The starting design is an antibody Fv that sits across helices and loops of a 3-hydroxyisobutyrate dehydrogenase-like NAD-binding domain-containing protein from Thermoplasmatales. All structures and effects on binding described here come from a predictive model, not from experiment. Residues are numbered sequentially along each chain.

Target: MSCKLERGPQEANEGKLALFLGGDEQLYIKSLKILHILGSPMYIGTHYQATMMKLISNMIGTAVVDIFGEMSVLIRKLGIDPKIAIEALSMGGANSITQMFRLEWQSKDEFGEAFSMELAQHVIEMALESARDLGVSSLHLIEQNNLMMKLAKNMEFGSKDVGEISKLYWNLNDSDNHLK

Starting design: VH: QVQLQQSDAELVKPGASVKISCKASGYNFTDSEMHWAKQKPEQGLEWIGYIFAKLDLIKYNEKFKGKATLTADKSSSTAYMQLNSLTSEDSAVYFCKRTDQRHWGQGTTLTVSS VL: DIQMTQSPASLSVSVGETVTITCRASENVDYALAWYQQKQGKSPQLLVYASKLLADGVPSRFSGSGSGTQYSLKINSLQSEDFGSYYCQHIGSPPTTFGGGTRLEIK

Computed backbone of the complex, before any changes:
Amino acid sequence: MSCKLERGPQEANEGKLALFLGGDEQLYIKSLKILHILGSPMYIGTHYQATMMKLISNMIGTAVVDIFGEMSVLIRKLGIDPKIAIEALSMGGANSITQMFRLEWQSKDEFGEAFSMELAQHVIEMALESARDLGVSSLHLIEQNNLMMKLAKNMEFGSKDVGEISKLYWNLNDSDNHLK
Amino acid sequence: QVQLQQSDAELVKPGASVKISCKASGYNFTDSEMHWAKQKPEQGLEWIGYIFAKLDLIKYNEKFKGKATLTADKSSSTAYMQLNSLTSEDSAVYFCKRTDQRHWGQGTTLTVSS
Amino acid sequence: DIQMTQSPASLSVSVGETVTITCRASENVDYALAWYQQKQGKSPQLLVYASKLLADGVPSRFSGSGSGTQYSLKINSLQSEDFGSYYCQHIGSPPTTFGGGTRLEIK
């Protein structure tokens, strides 16, 4: 039985980790009491299916952080209070329960560290390779996100949280041509 | 301050192997890819591949598969490139470079002569 | 594989002139392009990343531009220390290939 952890360090501290389980379903069922102590378990299927579900979650999550980073340039240039921006976007279809904290970080330009750019980019690259092995080779939004993370790594943001991709977008839209 | 210090120039015979090192300092070695490139005299640069030590992930340019082997020693923050079955075509300067395009090693000159 | 076609291969110009070097990618690289300067016997030095962002310490007479498949490096008011070789590189899908280089010689 394999367990893939979902969400980040803050959720771990609060006992809110999502647990994606793959392998022997009967062992999963026997382990439910322990798994519920560790977090919120969900049986996905085979080991491979649980792994792929984690990769799909990462692909969606980093793409959301990427588009939030791009939009944070507009939010900051408009002078919208970050708290107001987060509240407004949380009311509708733009809400991402697990990623909205990164939009707040990006809007304030003040960052914690939960998932590095370097690691996220490699996870997305592995996910794209796995998709191609299944014959799914046209994931254009994810391919673009992967490229933008590569650009951010080359601006020395590789060790920073994936949310700091907003600094790439700020620099690309600013008249100052030097890296900040 | 980030520094990439490469091993000294090598003079070797055809058919031998050589192992070039790149010692990193001034950052967390496992948090960045280490890339390698080849430059023949008065010719362009060719990308060989990278290693990302945190995940033990290695990518090669297909042209260099079987010729080059990339490894890393996390405890010494050192990346290695081994070149096998050397010929005169392998005579070149070899660079290591961090993920960002800013930090390059000083280069290691390899001369393969009979 | 994405191929980078760099032109011209060499260029002889006088101090004070303006120089443009171009790089064409065989596929869209969407800003994922760097420019390097290399002096004889030295490692490449980054000039431009993300097609248009100057590396720290690079003089403002250097500028990068372009999008899609076509990119340029421009040097305004060429100085004697700008002599050397120039390379582009895409940083998209591996292999991350280099252009063939431009040797800039001062007349």
């Amino acid at each position: 039985m394999s367990c893939k952890l979902e969400r980040g360090p803050q959720e771990a501290n609060e006992g809110k980790l999502a647990l994606f389980l793959g392998g022997d379903e009967q062992l999963y069922i026997k382990s439910l009491k322990i798994l519920h102590i560790l977090g919120s378990p969900m049986y996905i299927g085979t080991h491979y299916q649980a792994t792929m579900m984690k990769l799909i979650s990462n692909m969606i999550g980093t793409a959301v952080v990427d588009i939030f980073g791009e939009m944070s340039v507009l939010i900051r240039k408009l002078g919208i209070d970050p708290k107001i921006a987060i509240e407004a976007l949380s009311m509708g279809g733009a809400n991402s329960i697990t990623q909205m904290f990164r939009l707040e970080w990006q809007s304030k330009d003040e960052f914690g560290e939960a998932f590095s750019m370097e690691l996220a980019q490699h996870v997305i690259e592995m996910a794209l390779e796995s998709a191609r092995d299944l014959g799914v080779s046209s994931l254009h939004l994810i391919e673009q996100n992967n490229l933008m993370m590569k650009l951010a790594k080359n601006m020395e943001f590789g060790s920073k949280d994936v949310g700091e991709i907003s600094k790439l977008y700020w620099n690309l839209n600013d008249s100052d041509n030097h890296l900040k | 301050q980030v520094q990439l210090q490469q091993s000294d120039a090598e003079l070797v015979k055809p058919g031998a192997s050589v192992k070039i090192s790149c010692k990193a300092s001034g950052y967390n070695f496992t948090d960045s890819e280490m890339h390698w490139a080849k430059q023949k005299p008065e010719q362009g640069l060719e990308w060989i591949g990278y290693i990302f030590a945190k995940l033990d992930l290695i990518k090669y340019n297909e042209k260099f598969k079987g010729k080059a082997t990339l490894t890393a020693d996390k405890s010494s923050s050192t990346a290695y490139m081994q070149l096998n079955s050397l010929t005169s075509e392998d005579s070149a300067v070899y660079f290591c470079k961090r993920t960002d395009q800013r930090h390059w090693g000083q280069g290691t000159t390899l001369t393969v002569s009979s | 594989d994405i191929q980078m076609t760099q032109s011209p291969a060499s260029l002889s110009v006088s101090v004070g002139e303006t120089v443009t070097i171009t790089c064409r990618a065989s596929e869209n690289v969407d800003y994922a392009l760097a420019w390097y300067q290399q002096k004889q016997g030295k490692s490449p030095q980054l000039l431009v990343y993300a097609s248009k962002l100057l590396a720290d310490g690079v003089p403002s007479r250097f500028s990068g531009s372009g999008s899609g498949t076509q990119y340029s490096l421009k040097i305004n008011s060429l100085q004697s220390e700008d002599f050397g070789s120039y390379y582009c590189q895409h940083i998209g899908s591996p292999p991350t290939t280099f252009g063939g280089g431009t040797r800039l010689e001062i007349k």

Heavy-chain Tyr50, Phe52, Leu55 and Leu57 cover the target helix bearing Glu118, Leu119 and His122, while heavy-chain Glu33, Lys59 and Arg102 form salt bridges with target Lys153, Glu129 and Glu156, respectively. The light chain lies against target Leu147, Leu151 and Met155 and the C-terminal stretch from Asn171 to Leu179. This design is the first incumbent, the best so far, to which mutations are applied.

## Design 1

Heavy-chain F52D and L55M with light-chain A32R score far below the incumbent. The original residues touch target Glu118 and His122, Leu119, and Leu151, respectively, but the mutant cannot be placed reliably. An acid beside Glu118 and a bulky cation against Leu151 are both plausible liabilities.

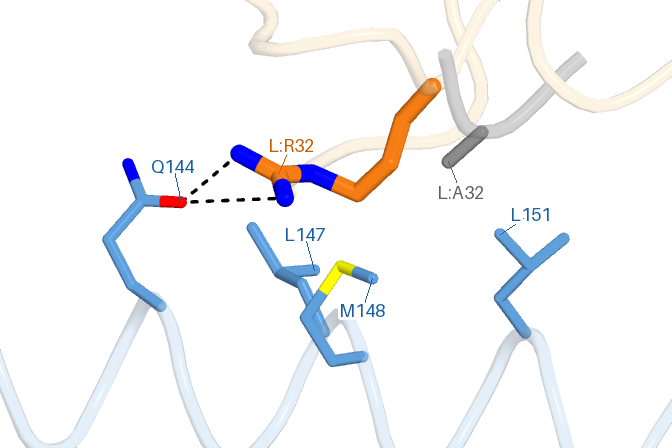
Light-chain A32R near target Leu147, Met148 and Leu151, with the old side chain gray, the new one orange and target residues blue. In every panel, a dashed line is a polar contact in that particular model; the text counts only contacts that most of the models share.

## Design 2

With heavy-chain L55G and light-chain Y31G, predicted binding is far weaker, and no dependable binding mode emerges. The leucine rests on target Leu119 and the tyrosine grazes Leu151, so glycines may sacrifice nonpolar contact while loosening both loops.

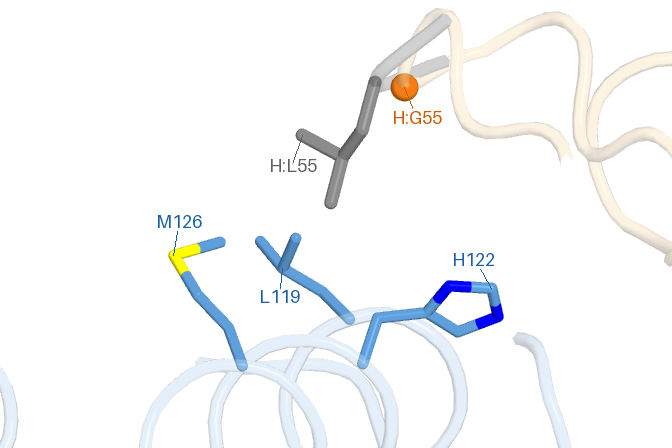
Heavy-chain L55G beside target Leu119, His122 and Met126.

## Design 3

Heavy-chain F52Y and Q101N score about level with the incumbent and are not kept. Tyrosine preserves the ring's contacts with target Glu118 and His122, whereas the shorter asparagine largely withdraws from Asn154.

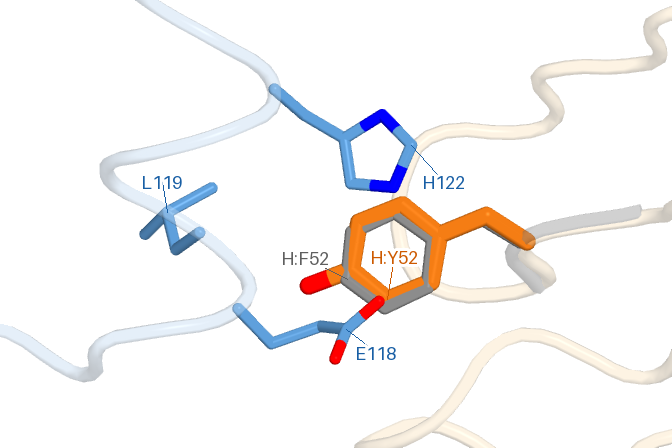
Heavy-chain F52Y with target Glu118, Leu119 and His122.

## Design 4

Heavy-chain T99V and light-chain G92A leave predicted binding essentially unchanged, so the incumbent stands. Valine, similar in shape to threonine, still meets target Lys153. The alanine's backbone gains a hydrogen bond to target Lys150, while light-chain Ala32 loses contact with Leu151.

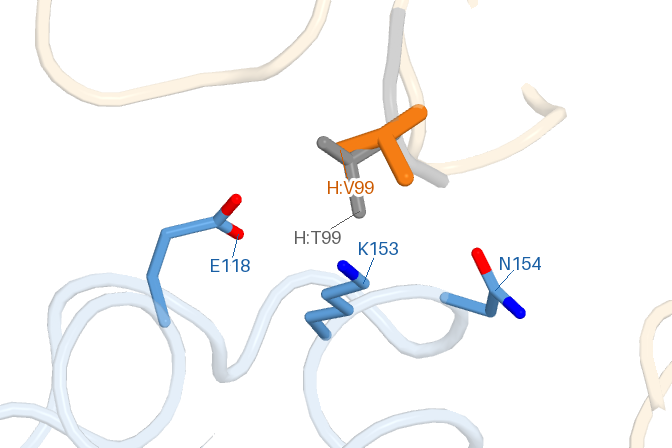
Heavy-chain T99V among target Glu118, Lys153 and Asn154.

## Design 5

The pairing of heavy-chain F52Y and T99Y is disfavored by the calculation, and its placement is uncertain. Since F52Y is tolerated in design 3, suspicion falls on heavy-chain Tyr99, which may be too large for threonine's place against target Lys153.

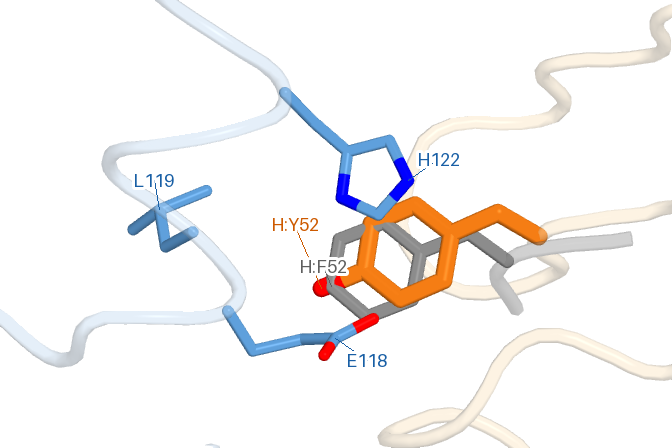
Heavy-chain F52Y beside target Glu118, Leu119 and His122.

## Design 6

A design with heavy-chain S32H, F52Y and R102K is predicted to bind more tightly and becomes the incumbent. Where serine only brushes target Glu118, histidine reaches Gly158. Tyrosine retains the aromatic contacts, and lysine preserves the salt bridge to target Glu156. Heavy-chain Thr99 and the Glu33 backbone also gain hydrogen bonds to target Glu118. Better pairing of that acid may help, although no single mutation can be credited.

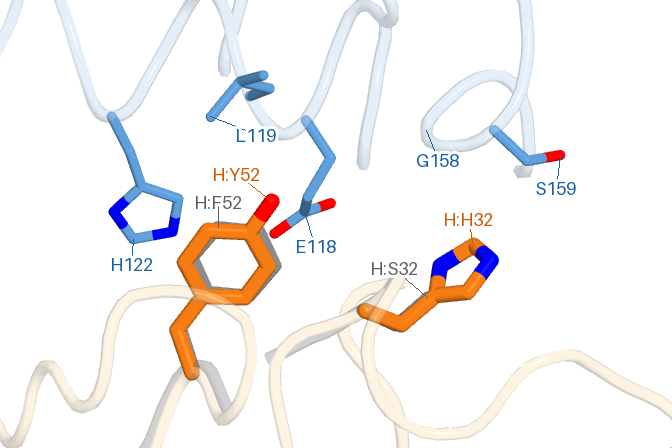
Heavy-chain F52Y and S32H with target Glu118, His122, Gly158 and Ser159.

## Design 7

Heavy-chain Y52W and L55A with light-chain Y31F are inferior by the score. Tryptophan picks up target Leu119 as alanine releases it, and phenylalanine, like tyrosine, only skims Leu151. The hydrogen bonds just gained to target Glu118 disappear, which may account for the decline.

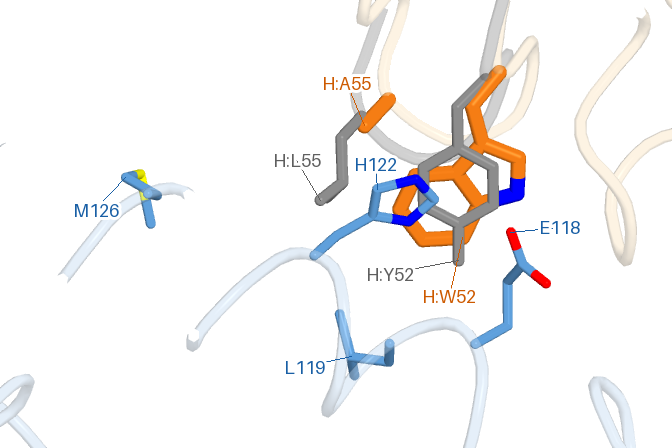
Heavy-chain Y52W and L55A beside target Glu118, Leu119 and His122.

## Design 8

Predicted binding is weaker with heavy-chain Y52V and light-chain Y31N and P94R. Valine scarcely reaches the helix that tyrosine covers, and asparagine makes no lasting contact. Replacing a proline near target Lys150, arginine brings positive charge close to Lys153. Lost packing and repulsion may both contribute, but the whole binder shifts, obscuring the cause.

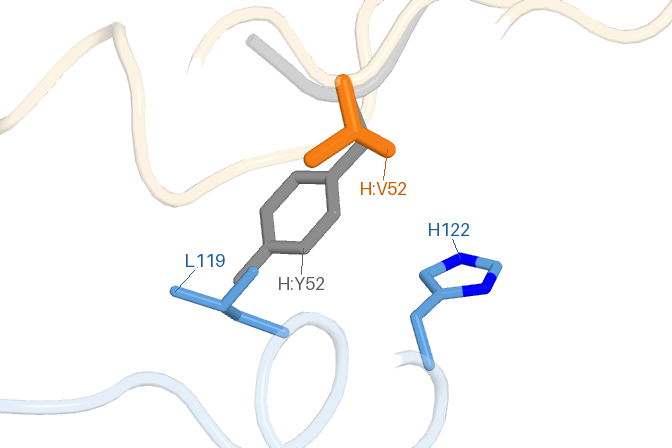
Heavy-chain Y52V near target Leu119 and His122, with the old binder superimposed on the new pose.

## Design 9

Heavy-chain Q101L and K102Y score below the incumbent. The new side chains still touch target Asn154 and Glu156, respectively, but the salt bridge is gone, and leucine is probably a poor partner for an amide. Light-chain Leu54 also loses its backbone hydrogen bonds to the target's tail.

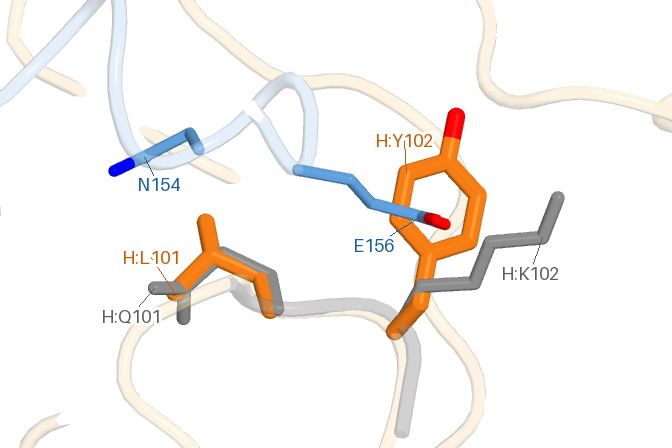
Heavy-chain K102Y and Q101L with target Asn154 and Glu156.

## Design 10

Light-chain Y31I and L53W are favored by the calculation, and both pass into the new incumbent. Isoleucine settles against target Leu151, which tyrosine hardly reaches. Tryptophan keeps leucine's contacts with target Met155, Asn171, Leu172 and Asn177 and extends to His178 and Leu179. This broader coverage plausibly outweighs the contacts lost by light-chain Asp30 and Ala32.

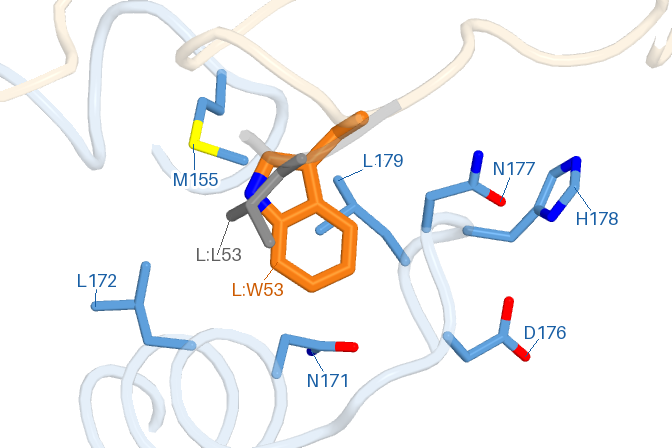
Light-chain L53W among target Met155, Asn171, Leu172 and Asp176 through Leu179.

## Design 11

With heavy-chain L57R and light-chain I91V, predicted binding is stronger, and this design becomes the incumbent. Leucine merely touches target His122, whereas arginine also hydrogen-bonds to it, lies along Met126 and forms a salt bridge with Glu129. Heavy-chain Lys59 regains its own bridge to that acid. Valine reproduces isoleucine's contacts with target Asn154, making arginine the likelier contributor, though it is not tested alone.

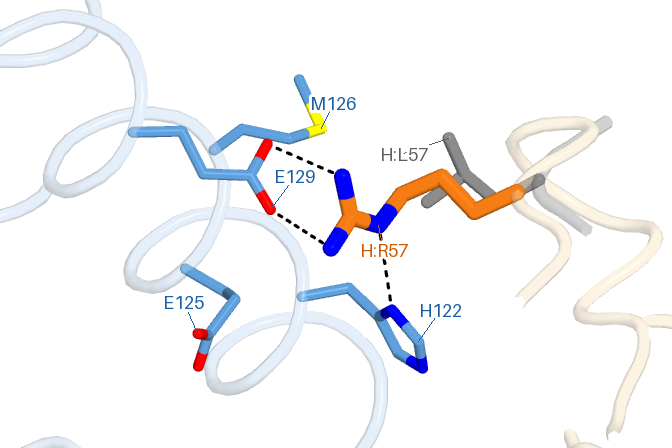
Heavy-chain L57R with target His122, Glu125, Met126 and Glu129.

## Design 12

The combination of heavy-chain L55F and light-chain W53L is predicted to bind more weakly. Phenylalanine spreads from target Leu119 onto His122, Val123 and Met126, but the restored leucine gives up Met155 and His178. Heavy-chain His32 also loses its hold on target Glu118. Extra contact at one site apparently fails to repay losses at others.

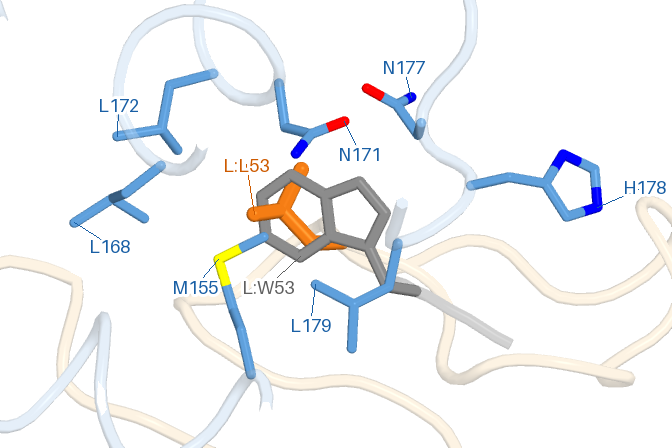
Light-chain W53L among target Met155, Leu172, His178 and Leu179.

## Design 13

Heavy-chain Q101G and light-chain W53F roughly tie with the incumbent, which stays. Phenylalanine reaches the same target residues as tryptophan, suggesting that a smaller ring suffices. Glycine gives up glutamine's hydrogen bond and packing with target Asn154 at no evident net cost.

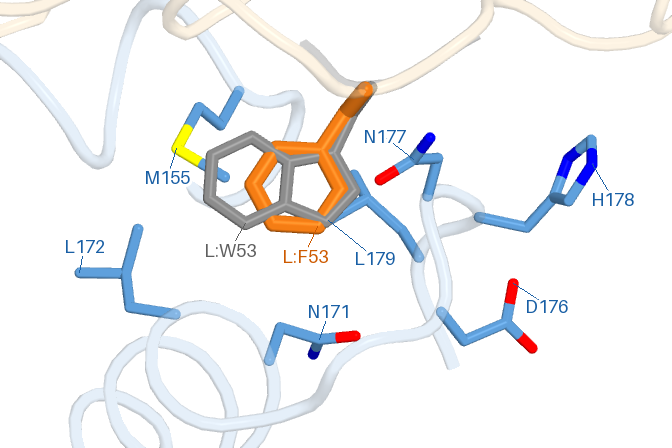
Light-chain W53F with target Met155, Asn171, Leu172 and Asp176 through Leu179.

## Design 14

Heavy-chain Y50L and T99G with light-chain V91W are strongly disfavored by the calculation. Leucine loses tyrosine's contact with target His122, and glycine forfeits threonine's hydrogen bond to Glu118 and its contact with Lys153. Tryptophan adds target Leu151 but lacks valine's backbone hydrogen bond to Asn154. Any of these losses could contribute.

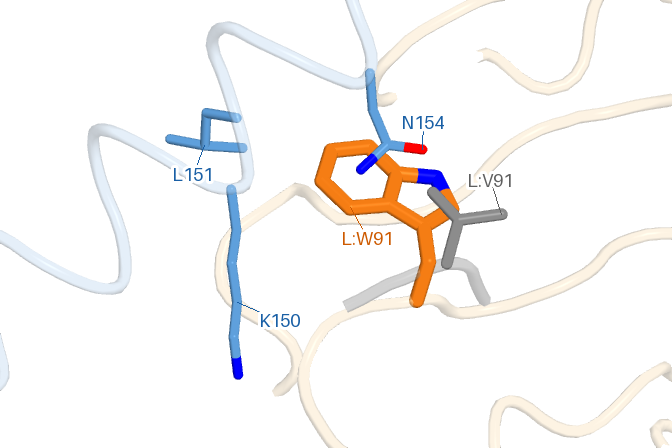
Light-chain V91W beside target Lys150, Leu151 and Asn154.

## Design 15

Heavy-chain Y52Q and D100N score far below the incumbent, and the model finds no trustworthy arrangement. Removing the aspartate's charge beside target Glu156 would seem harmless, so loss of the ring over Glu118, Leu119 and His122 is the more plausible cause.

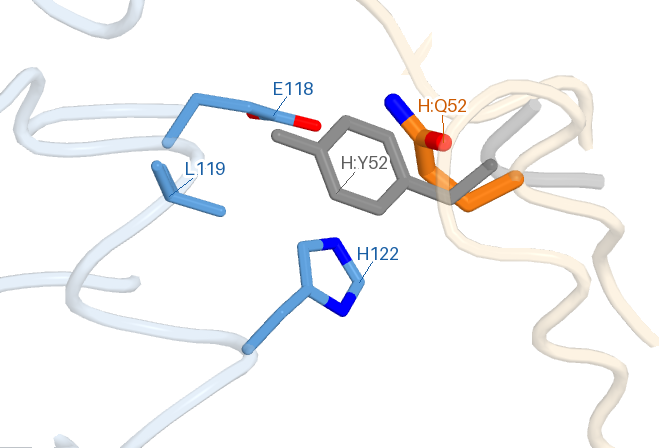
Heavy-chain Y52Q with target Glu118, Leu119 and His122.

## Design 16

Light-chain Y49L, W53Y and V91S make little difference to predicted binding and are not adopted. Leucine retains contact with target Met155 and Leu179. Tyrosine covers most of tryptophan's footprint, losing Leu172 but hydrogen-bonding to the Asn171 backbone. Serine still touches target Asn154, without valine's backbone hydrogen bond.

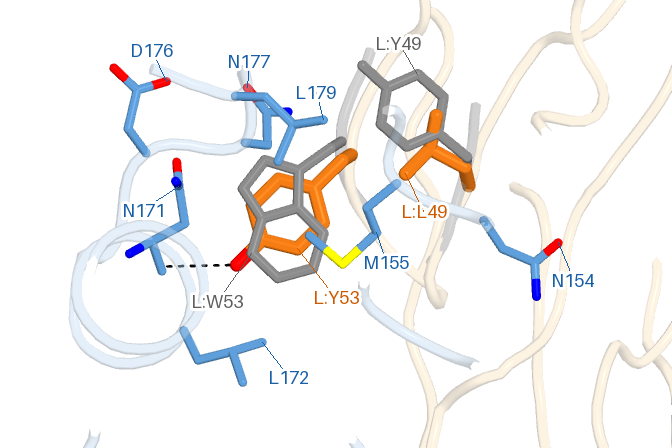
Light-chain W53Y and Y49L near target Met155, Asn171, Asn177 and Leu179.

## The design and its target

Design 11 is the best overall and is predicted to bind far more tightly than the start, with a confidently modelled interface. It carries heavy-chain S32H, F52Y, L57R and R102K and light-chain Y31I, L53W and I91V.

Final design: VH: QVQLQQSDAELVKPGASVKISCKASGYNFTDHEMHWAKQKPEQGLEWIGYIYAKLDRIKYNEKFKGKATLTADKSSSTAYMQLNSLTSEDSAVYFCKRTDQKHWGQGTTLTVSS VL: DIQMTQSPASLSVSVGETVTITCRASENVDIALAWYQQKQGKSPQLLVYASKWLADGVPSRFSGSGSGTQYSLKINSLQSEDFGSYYCQHVGSPPTTFGGGTRLEIK

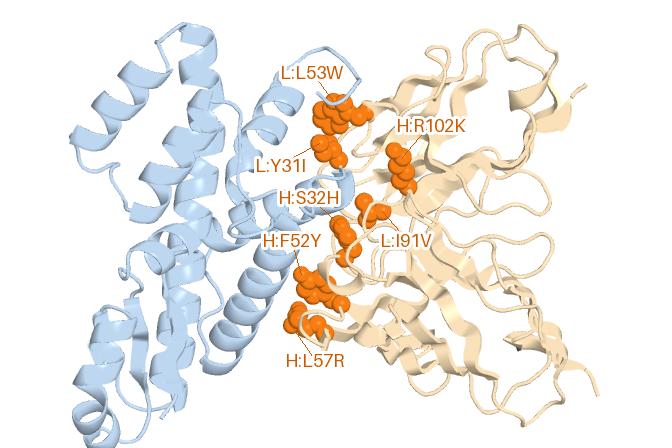
The final complex, with the target pale blue, the binder pale orange and side chains that differ from the start as orange spheres.

Because mutations are always tested in groups, preferences at single positions are inferences. On the heavy chain, the predictions favor tyrosine or phenylalanine at 52 over target Glu118 and His122, flanked by the binder's Tyr50 and Leu55. They also favor hydrogen-bond donors at 32 and 99 for target Glu118, and cations at 57 and 59 for target Glu129. Heavy-chain Glu33, never varied, pairs with target Lys153. A cation at heavy-chain 102 may help, although its salt bridge is not among the final contacts.

On the light chain, the predictions favor an aromatic ring at 53 between target Met155 and the C-terminal tail, isoleucine at 31 against target Leu151, and a modest side chain at 91 beside target Asn154.

The calculation disfavors designs that remove the ring at heavy-chain 50 or 52, replace heavy-chain Leu55, greatly change the size of heavy-chain Thr99, or put arginine beside target Leu151 or Lys153.